Target, helix-turn-helix domain-containing protein: MSEETEVLTVEGLAKLLGRTEASIREGIRRGVPWLPKSFKMGNRHCWLKEDVRLFLREYRDGAHRTSKPGRKRHPVPTLRRA
Starting antibody Fv, HC then LC: VH: QVQLQQSGPELVRPGASVKMSCKASGYTSNSGLYHWVKQRPGQALEWIGMIAIYTGRATLNQKFRGKATLNVDKSSNTAYMQLSSLTSEDSAVYYCARQDSSVFYWGQGTTLTVSS VL: DIQMTQSPASLSASVGETVTITCRASENINDKLTWYQQKQGKSPQLLVYNADNLAEGVPSRFSGSGSGTQFSLKINSLQPEDFGGYFCQHYYYKPLTFGGGTKLEVK

Here is the predicted structure of the unmutated complex.
Amino acid sequence: MSEETEVLTVEGLAKLLGRTEASIREGIRRGVPWLPKSFKMGNRHCWLKEDVRLFLREYRDGAHRTSKPGRKRHPVPTLRRA
Amino acid sequence: QVQLQQSGPELVRPGASVKMSCKASGYTSNSGLYHWVKQRPGQALEWIGMIAIYTGRATLNQKFRGKATLNVDKSSNTAYMQLSSLTSEDSAVYYCARQDSSVFYWGQGTTLTVSS
Amino acid sequence: DIQMTQSPASLSASVGETVTITCRASENINDKLTWYQQKQGKSPQLLVYNADNLAEGVPSRFSGSGSGTQFSLKINSLQPEDFGGYFCQHYYYKPLTFGGGTKLEVK
């Protein structure tokens, strides 16, 4: 029986968030606030799936927003259902 | 269920600093937000700011910039708030509250008295 | 900042009466409104979350309603333990703000 991987690549995170791989790679380059910090395995960006979930719960509750949405700040990530 | 225990009452002189704590116990996740709130007698509650447990990121109400500093220690499930340059206007009850989605769990409050 | 206007500030009522407390938000907050009871010298106690969801252990005589900018807390058939303070809070965006409170006193 296969299980979901504990480690996500850019492809895995893109699927989880409902974004393109290009969007994830650009988010890494720009340091966007909606993207959890990656770690490197070799030259590849990786994330632990549980860490992504912890980050996203805080993002959902407004950890990175401090003003009313009268100005576009950053898109809200789409969390994939388990 | 989450239970929050705040540090005991403080009596301090003007110009001093004070550090309050808010310890969570019971079932807690490794993520969530701690909020700090000020209540002076007969007045509405006033939001000081928040700190995220997992990311460690703090956000302050502009009114408390330079007055309050927020920290969290994940290993002990404890949030801290330091208030500096105390004046009589800082005399109040201070609450911590832990947010998980739409629900806030409140501590019992810490009374701060700044006596000239 | 979103301003929360709560009314009335003070209310006298008898046991057995029904009372309604209101909060108006200065802009749309969807259903991101919470009602609390606060007895003198005590921390806030959750009554209603997301505008109309009764919190665990809260008697069914309490109810919340509303969305957008207009919200109400209704207490049917007041009991002696219901006298005290009540306030609303929004958590739509930062800063969080609170209603000015309602002091519910026995007549």
């Amino acid at each position: 029986m296969s299980e979901e991987t504990e480690v996500l690549t850019v492809e895995g995170l893109a699927k989880l968030l409902g974004r393109t791989e290009a969007s994830i790679r650009e988010g890494i380059r720009r340091g966007v606030p909606w993207l959890p910090k990656s770690f490197k395995m070799g030259n590849r960006h990786c994330w632990l799936k549980e860490d992504v979930r912890l980050f996203l719960r805080e993002y959902r509750d407004g950890a990175h927003r401090t003003s009313k949405p009268g100005r576009k700040r950053h898109p809200v990530p789409t969390l994939r259902r388990a | 269920q989450v239970q929050l225990q705040q540090s005991g009452p403080e009596l301090v002189r003007p110009g001093a600093s004070v550090k309050m704590s808010c310890k969570a116990s019971g079932y807690t996740s490794n993520s969530g937000l701690y909020h700090w709130v000020k209540q002076r007698p007969g007045q509405a509650l006033e939001w000081i700011g928040m700190i995220a447990i997992y990311t460690g990121r703090a956000t302050l109400n502009q009114k408390f910039r330079g007055k309050a500093t927020l920290n969290v220690d994940k290993s002990s499930n404890t949030a801290y708030m330091q208030l500096s340059s105390l004046t009589s206007e800082d005399s109040a009850v201070y609450y911590c509250a832990r947010q998980d989605s739409s629900v806030f769990y409140w501590g019992q409050g810490t009374t701060l008295t700044v006596s000239s | 900042d979103i301003q929360m206007t709560q009314s009335p500030a003070s209310l006298s009522a008898s046991v057995g009466e029904t009372v309604t407390i209101t909060c108006r938000a200065s802009e749309n907050i969807n259903d991101k409104l919470t009602w609390y009871q606060q007895k003198q010298g005590k921390s806030p106690q959750l009554l209603v979350y997301n505008a109309d969801n009764l919190a665990e252990g809260v008697p069914s005589r309490f109810s919340g309603s509303g969305s957008g900018t207009q919200f109400s807390l209704k207490i049917n058939s007041l009991q002696p333990e219901d006298f005290g303070g009540y306030f609303c809070q929004h958590y739509y965006y930062k800063p969080l703000t609170f209603g000015g409170g309602t002091k519910l006193e026995v007549k």

Everything below, structures and outcomes alike, is a computational prediction of binding, and none of it has been measured in an assay. Residue numbers run sequentially along each chain.

## Variant 1: HC M50Y

The first substitution is M50Y in the second heavy-chain loop, CDR-H2. In the starting antibody, which is the first working design, M50 lies against the target's A63.

Applied to this binder, M50Y is predicted to be strongly detrimental to binding the target. The model no longer settles on a reliable placement for Y50, so there are no new contacts to read. A likely reason is size: tyrosine is bulkier than methionine, and it also brings a polar hydroxyl to a spot facing a small alanine. The working design keeps M50.

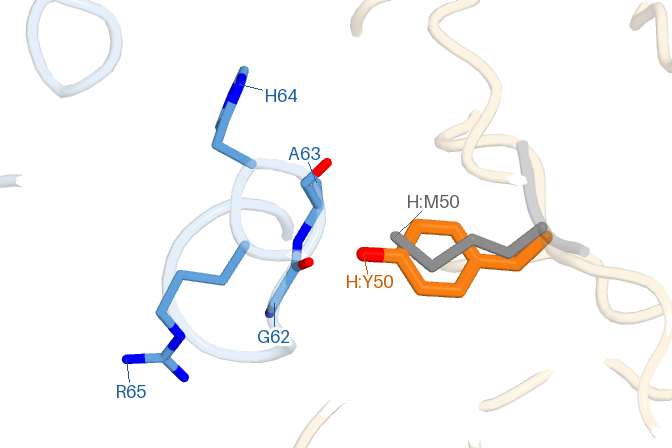
Close-up of HC M50Y laid onto the earlier design's pose, with the old side chain in gray, the new one in orange and target residues G62, A63, H64 and R65 in blue. These views use one predicted model apiece and draw its polar contacts as dashes; a bond that most other predictions lack is treated as absent in the text.

## Variant 2: HC A58Y

Next comes A58Y, also in CDR-H2. A58 has no lasting contact with the target.

As a result of A58Y, predicted affinity toward the target is gained, by a plain margin. Y58 makes no lasting contact either. What changes is its neighbor R57, which leaves the target's H64, hydrogen-bonds through its side chain to the backbone of P33, and rests on F55 and A63. The benefit may come through that rearrangement, but the contacts do not prove it. Y58 is carried forward.

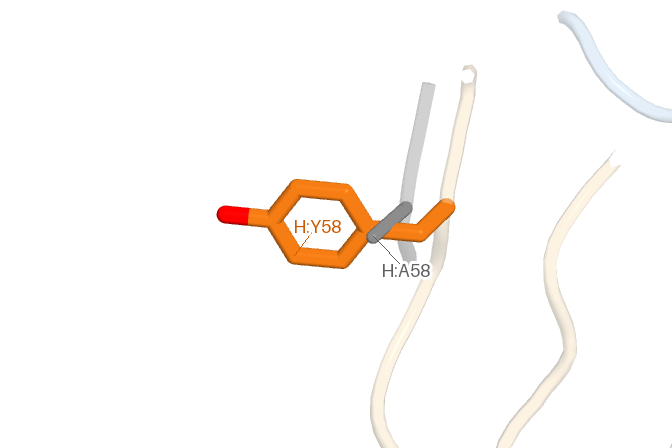
Close-up of HC A58Y, with no target residue close enough to be drawn.

## Variant 3: HC R57A

R57A removes the side chain that has just moved. In the working design, R57 hydrogen-bonds to the backbone of the target's P33 and touches F55 and A63.

Predicted binding verdict, R57A in the binder: about steady. A57 still touches A63 and now H64, while LC K94 gains a side-chain hydrogen bond to the backbone of the target's R65. The arginine's contacts seem to add little on balance, perhaps because burying a charged side chain has a cost that offsets them. The working design retains R57.

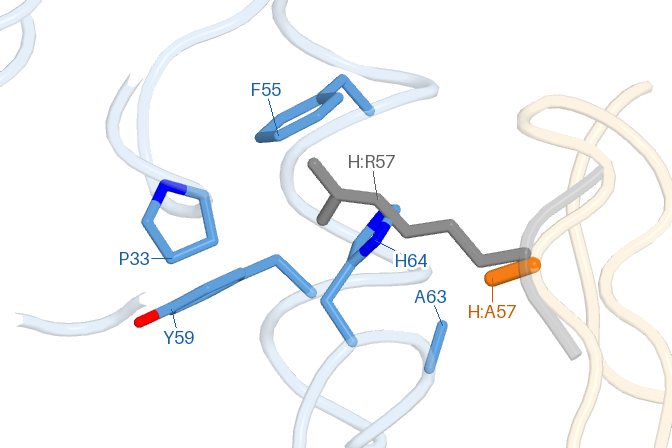
Close-up of HC R57A with target residues P33, F55, Y59, A63 and H64.

## Variant 4: HC L33Q

L33Q moves to CDR-H1. L33 sits against E58, D61 and A63 of the target.

According to the prediction, the L33Q variant binds the target far worse than the working design. No dependable position emerges for Q33. Glutamine is close to leucine in size but polar, so the likely loss is the nonpolar surface that leucine offers to A63 and to the carbon portions of the two acidic side chains. L33 stays.

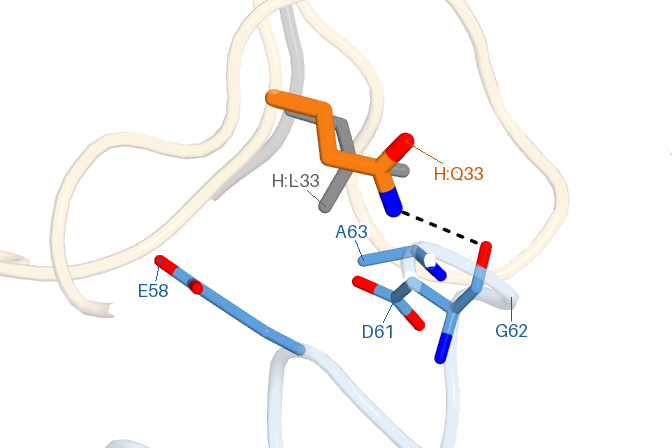
Close-up of HC L33Q with target residues E58, D61, G62 and A63.

## Variant 5: HC G32L

G32L alters the residue next door. G32 has no side chain, and its backbone hydrogen-bonds to the target's E58.

Applied to this binder, G32L is predicted to be detrimental to binding the target. L32 reaches L54, R57 and E58 of the target, but the backbone hydrogen bond is gone and the whole pose shifts. HC N30 trades its contact with L54 for a hydrogen bond to the target's R57, S31 lets go of both L54 and E58, and HC Y54 picks up E58. The added bulk probably forces this rearrangement. G32 is kept.

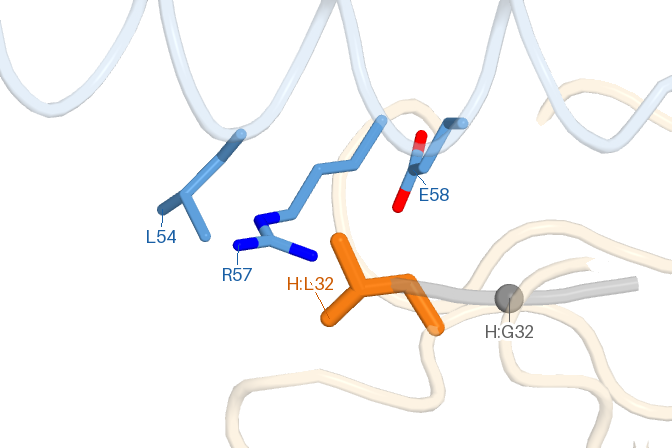
Close-up of HC G32L with target residues L54, R57 and E58.

## Variant 6: HC Y54N with LC Y92L

This variant pairs Y54N in CDR-H2 with Y92L in CDR-L3. HC Y54 hydrogen-bonds to the target's D51, lies against D51, L54 and F55, and makes a backbone hydrogen bond to E58. LC Y92 only grazes R65.

As a result of Y54N and Y92L together, predicted affinity toward the target is lost, and heavily. Neither new residue gets a trustworthy placement. Asparagine is too small and polar to replace an aromatic ring beside L54 and F55, which may explain much of the drop, but the pair cannot be separated here. Both tyrosines remain.

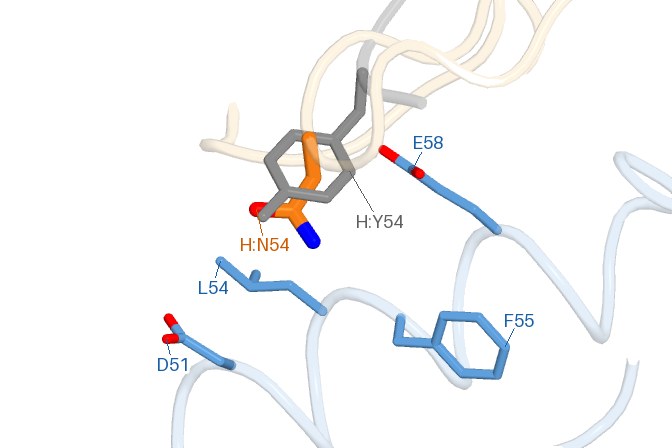
Close-up of HC Y54N with target residues D51, L54, F55 and E58.

## Variant 7: HC S31T with HC R57K

S31T and R57K are both on the heavy chain. S31 touches the target's L54 and E58; R57 hydrogen-bonds to the backbone of P33 and rests on F55 and A63.

Predicted binding verdict, S31T plus R57K in the binder: much worsened. T31 keeps both of its predecessor's contacts, whereas K57 is left with a slight brush against A63. LC Y92 gains a backbone hydrogen bond to the target's R65, and HC Q99 loses D61. Since R57A is predicted to cost almost nothing, the lost arginine contacts alone are a poor explanation for so large a fall. Neither substitution is carried forward.

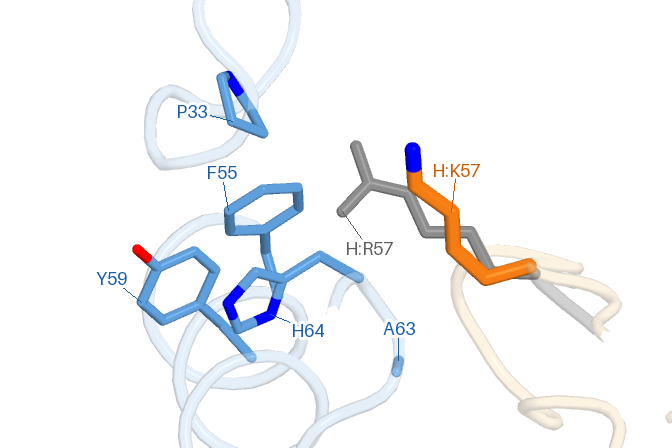
Close-up of HC R57K with target residues P33, F55, Y59, A63 and H64.

## Variant 8: HC Y54F

Y54F takes only the hydroxyl from Y54, the residue that hydrogen-bonds to the target's D51, lies against D51, L54 and F55, and pairs through its backbone with E58.

According to the prediction, the Y54F variant binds the target better than the working design. The hydrogen bond to D51 disappears, and every other contact at the position survives. The likely reading is that a fully nonpolar ring suits L54 and F55 well enough to outweigh that one polar contact. F54 joins the working design.

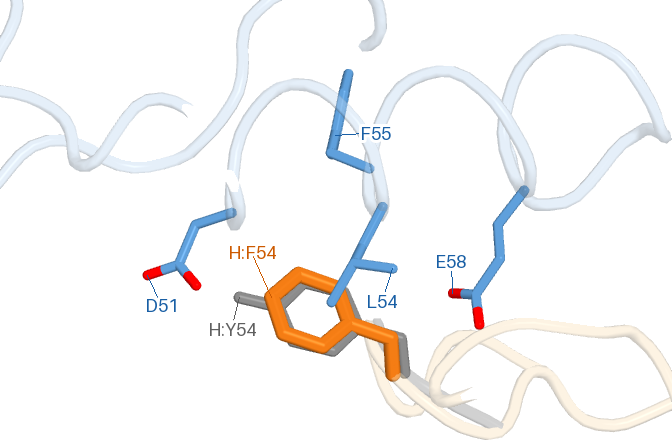
Close-up of HC Y54F with target residues D51, L54, F55 and E58.

## Variant 9: HC L33F with LC Y93L

L33F returns to CDR-H1, accompanied by Y93L in CDR-L3. L33 now touches E58 and D61 of the target, and LC Y93 touches K68.

Applied to this binder, L33F and Y93L together are predicted to be detrimental to binding the target. F33 keeps E58 and D61 and adds G62, while L93 moves to H64 and R65. The pose shifts: HC M50 gains G62 and LC K94 gains A63, including a backbone-to-backbone hydrogen bond, but HC A52 loses E58, T55 loses its hydrogen bond to E58, and R57 loses F55. The larger ring at 33 may be what disturbs the heavy-chain contacts, though Y93L could share the blame. The working design is unchanged.

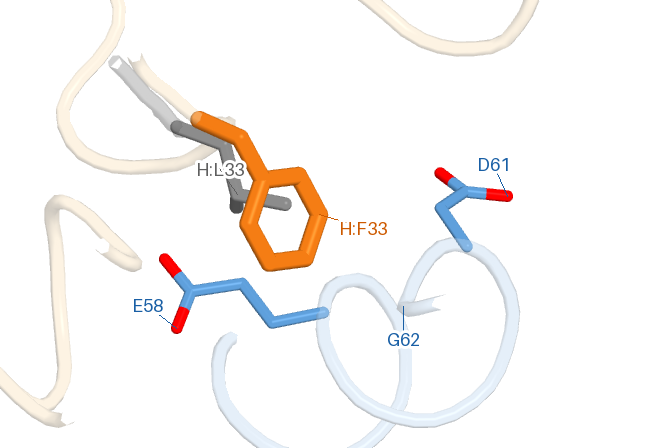
Close-up of HC L33F, the old binder laid onto the new pose, with target residues E58, D61 and G62.

## Variant 10: HC F54N with LC Y93S

F54N is combined with Y93S. HC F54 lies against the target's D51, L54 and F55 and holds E58 through its backbone; LC Y93 touches K68.

As a result of F54N and Y93S, predicted affinity toward the target is lost by a wide margin. Neither replacement is placed reliably. As with Y54N, a small polar side chain offers little to L54 and F55, although this pairing does not isolate the effect either. F54 and Y93 stay.

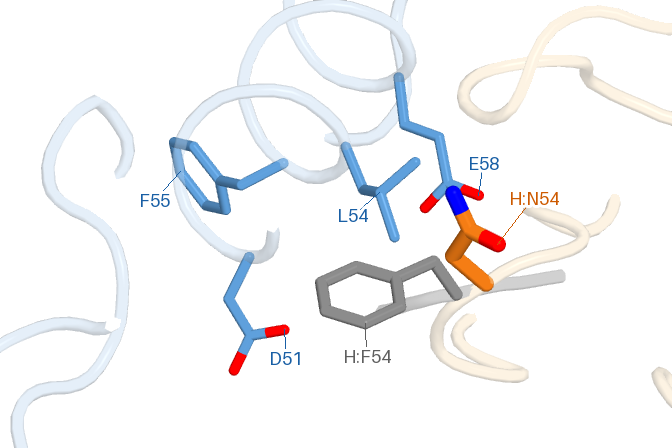
Close-up of HC F54N laid onto the earlier design's pose, with target residues D51, L54, F55 and E58.

## Variant 11: HC F54L with LC Y92W

F54L tests a nonpolar side chain without a ring, alongside Y92W. F54 has the same contacts as before, with D51, L54, F55 and E58, and LC Y92 just grazes the target's P69.

Predicted binding verdict, F54L plus Y92W in the binder: far worse. Again the model gives no dependable position for either new residue. Leucine preserves the nonpolar character but not the flat aromatic surface, which may matter here; the bulkier W92 is an alternative culprit. Neither change is kept.

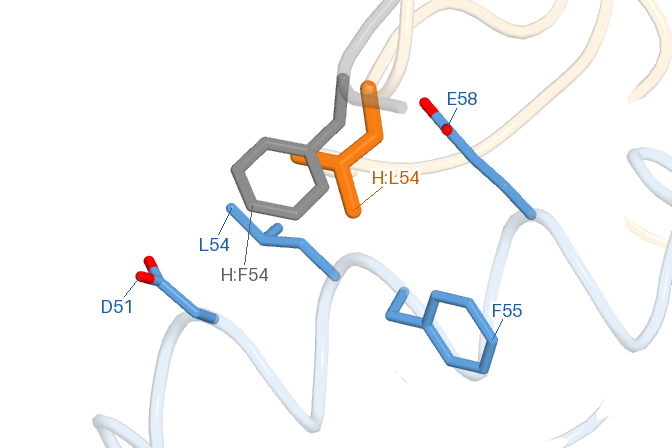
Close-up of HC F54L laid onto the earlier design's pose, with target residues D51, L54, F55 and E58.

## Variant 12: HC R57I

R57I replaces the arginine with a branched nonpolar residue. R57 now hydrogen-bonds to the backbone of both P33 and A63 in the target and touches F55 and A63.

According to the prediction, the R57I variant binds the target about as well as the working design. I57 rests on A63 and H64. The pose shifts, and the light chain gains contacts: a Y92 backbone hydrogen bond to R65, Y93 against S67, and a K94 side-chain hydrogen bond to the backbone of A63. These gains may offset what the arginine gave up, much as in R57A. R57 remains.

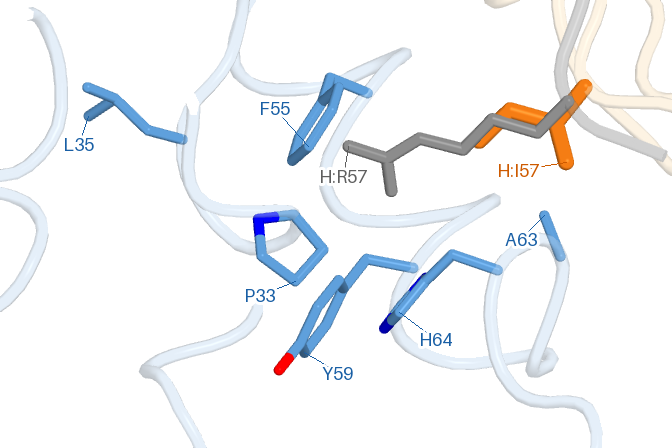
Close-up of HC R57I with target residues P33, L35, F55, Y59, A63 and H64.

## Variant 13: HC I53H with HC S101N

I53H in CDR-H2 comes with S101N in CDR-H3. Both old residues work through their backbones, I53 hydrogen-bonding to the target's E58 and S101 to D61.

Applied to this binder, I53H and S101N together are predicted to be beneficial for binding the target. Both backbone hydrogen bonds persist, and N101 also touches R60. LC K94 loses its hydrogen bond to the backbone of G62. The longer polar side chain of N101 plausibly helps beside a charged arginine, but the share owed to H53 is unknown. Both substitutions are carried forward.

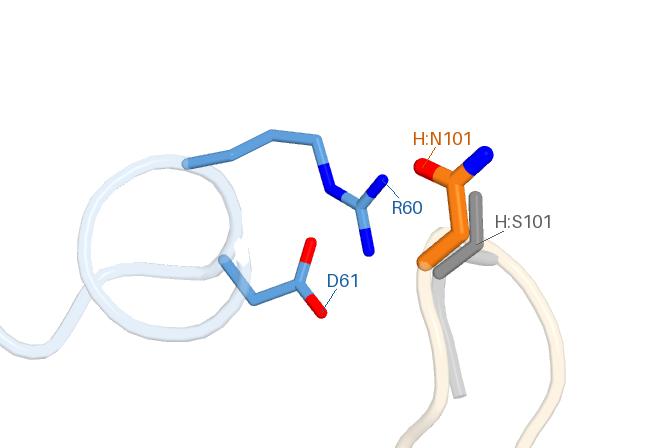
Close-up of HC S101N, the old binder laid onto the new pose, with target residues R60 and D61.

## Variant 14: LC I29V

I29V trims one carbon from a residue in CDR-L1 that has no lasting contact with the target.

As a result of I29V, predicted affinity toward the target is neither gained nor lost to any clear degree. V29 makes no lasting contact either, which fits a small, conservative change away from the interface. I29 stays in the working design.

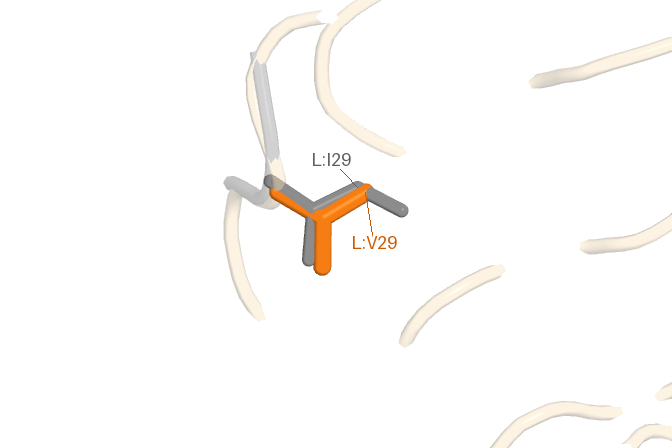
Close-up of LC I29V, the old binder laid onto the new pose, with no target residue close enough to be drawn.

## Variant 15: HC S29Y with LC Y93R

S29Y in CDR-H1 is joined by Y93R in CDR-L3. HC S29 has no lasting contact, and LC Y93 only brushes the target's R80.

Predicted binding verdict, S29Y plus Y93R in the binder: roughly steady. Y29 merely grazes the target's R57, while R93 settles against R65, T66 and S67. The pose shifts; HC M50 gains G62 and LC Y92 gains R65, but HC R57 loses A63. Placing R93 near the like-charged R65 may limit the value of its new contacts. Neither substitution is adopted.

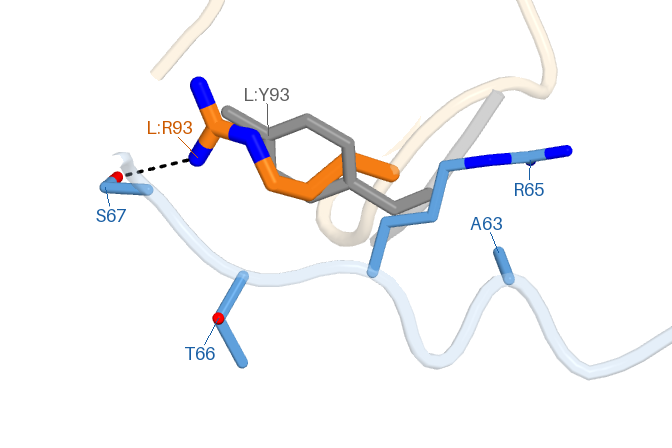
Close-up of LC Y93R, the old binder laid onto the new pose, with target residues A63, R65, T66 and S67.

## Variant 16: LC Y93R with LC K94H

Y93R appears again, now beside K94H. Y93 brushes R80, and K94 has only slight contact with the target's D61 and G62.

According to the prediction, the variant with Y93R and K94H binds the target better than the working design. The pose shifts, R93 has no lasting contact, and H94 rests on G62. Histidine's flatter, less charged side chain may suit that glycine, but the contacts are too few to settle the matter, and the pair is not separated. Both are carried forward.

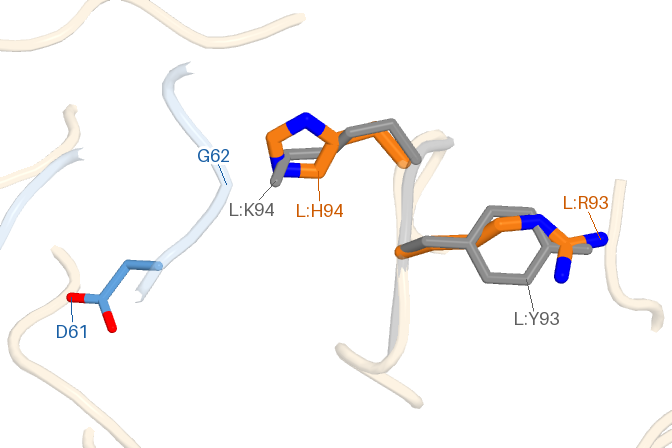
Close-up of LC K94H and LC Y93R, the old binder laid onto the new pose, with target residues D61 and G62.

## Variant 17: HC F54M

F54M changes F54 alone. F54 still lies against the target's D51, L54 and F55, with its backbone hydrogen-bonded to E58.

Applied to this binder, F54M is predicted to be strongly detrimental to binding the target. M54 has no reliable placement. Methionine is nonpolar and fairly large, so the missing feature is probably the aromatic ring. F54 stays.

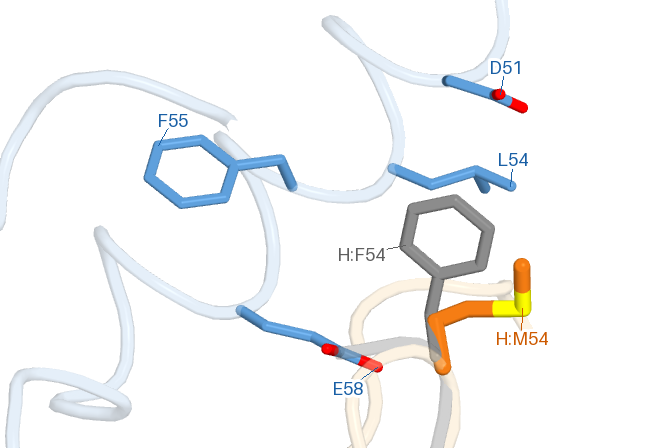
Close-up of HC F54M laid onto the earlier design's pose, with target residues D51, L54, F55 and E58.

## What this target wants from a binder

The best design overall is the one reached with variant 16. It carries Y54F, A58Y, I53H and S101N on HC and Y93R and K94H on LC, and its predicted binding is far better than the start's.

Final design, HC then LC: VH: QVQLQQSGPELVRPGASVKMSCKASGYTSNSGLYHWVKQRPGQALEWIGMIAHFTGRYTLNQKFRGKATLNVDKSSNTAYMQLSSLTSEDSAVYYCARQDNSVFYWGQGTTLTVSS VL: DIQMTQSPASLSASVGETVTITCRASENINDKLTWYQQKQGKSPQLLVYNADNLAEGVPSRFSGSGSGTQFSLKINSLQPEDFGGYFCQHYYRHPLTFGGGTKLEVK

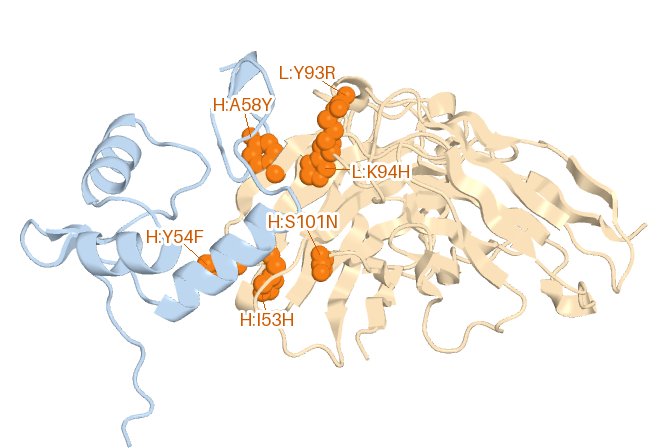
The whole final complex, with the target in pale blue, the binder in pale orange and the side chains that differ from the start as orange spheres.

The predictions favor an interface carried mostly by the heavy chain. HC 54 wants an aromatic, nonpolar side chain against the target's L54 and F55: phenylalanine is favored over tyrosine, methionine alone is heavily penalized, and asparagine and leucine fare badly in combinations. HC 33 favors leucine; glutamine is strongly disfavored, and phenylalanine does poorly alongside a light-chain change. HC 32 is best left as glycine, whose backbone reaches E58, and HC 50 as methionine beside A63, since tyrosine there is costly.

HC 57 is more tolerant. Alanine and isoleucine are about as good as arginine, while lysine has been seen only in a poor pairing with S31T. Tyrosine at HC 58 is favored; in the final model it touches the target's T66 and H74.

At the acidic patch of E58 and D61, backbone hydrogen bonds from HC 53 and 101 persist through I53H and S101N, a favored pair whose credit is shared. HC D100 forms a salt bridge with the target's R60 but also lies near the like-charged D61, and it is never varied. On the light chain, R93 with H94 is favored as a pair, though R93 brings no clear gain beside S29Y. Above all, the predictions advise against bulk at HC 32 and 50, and against giving up the ring at HC 54.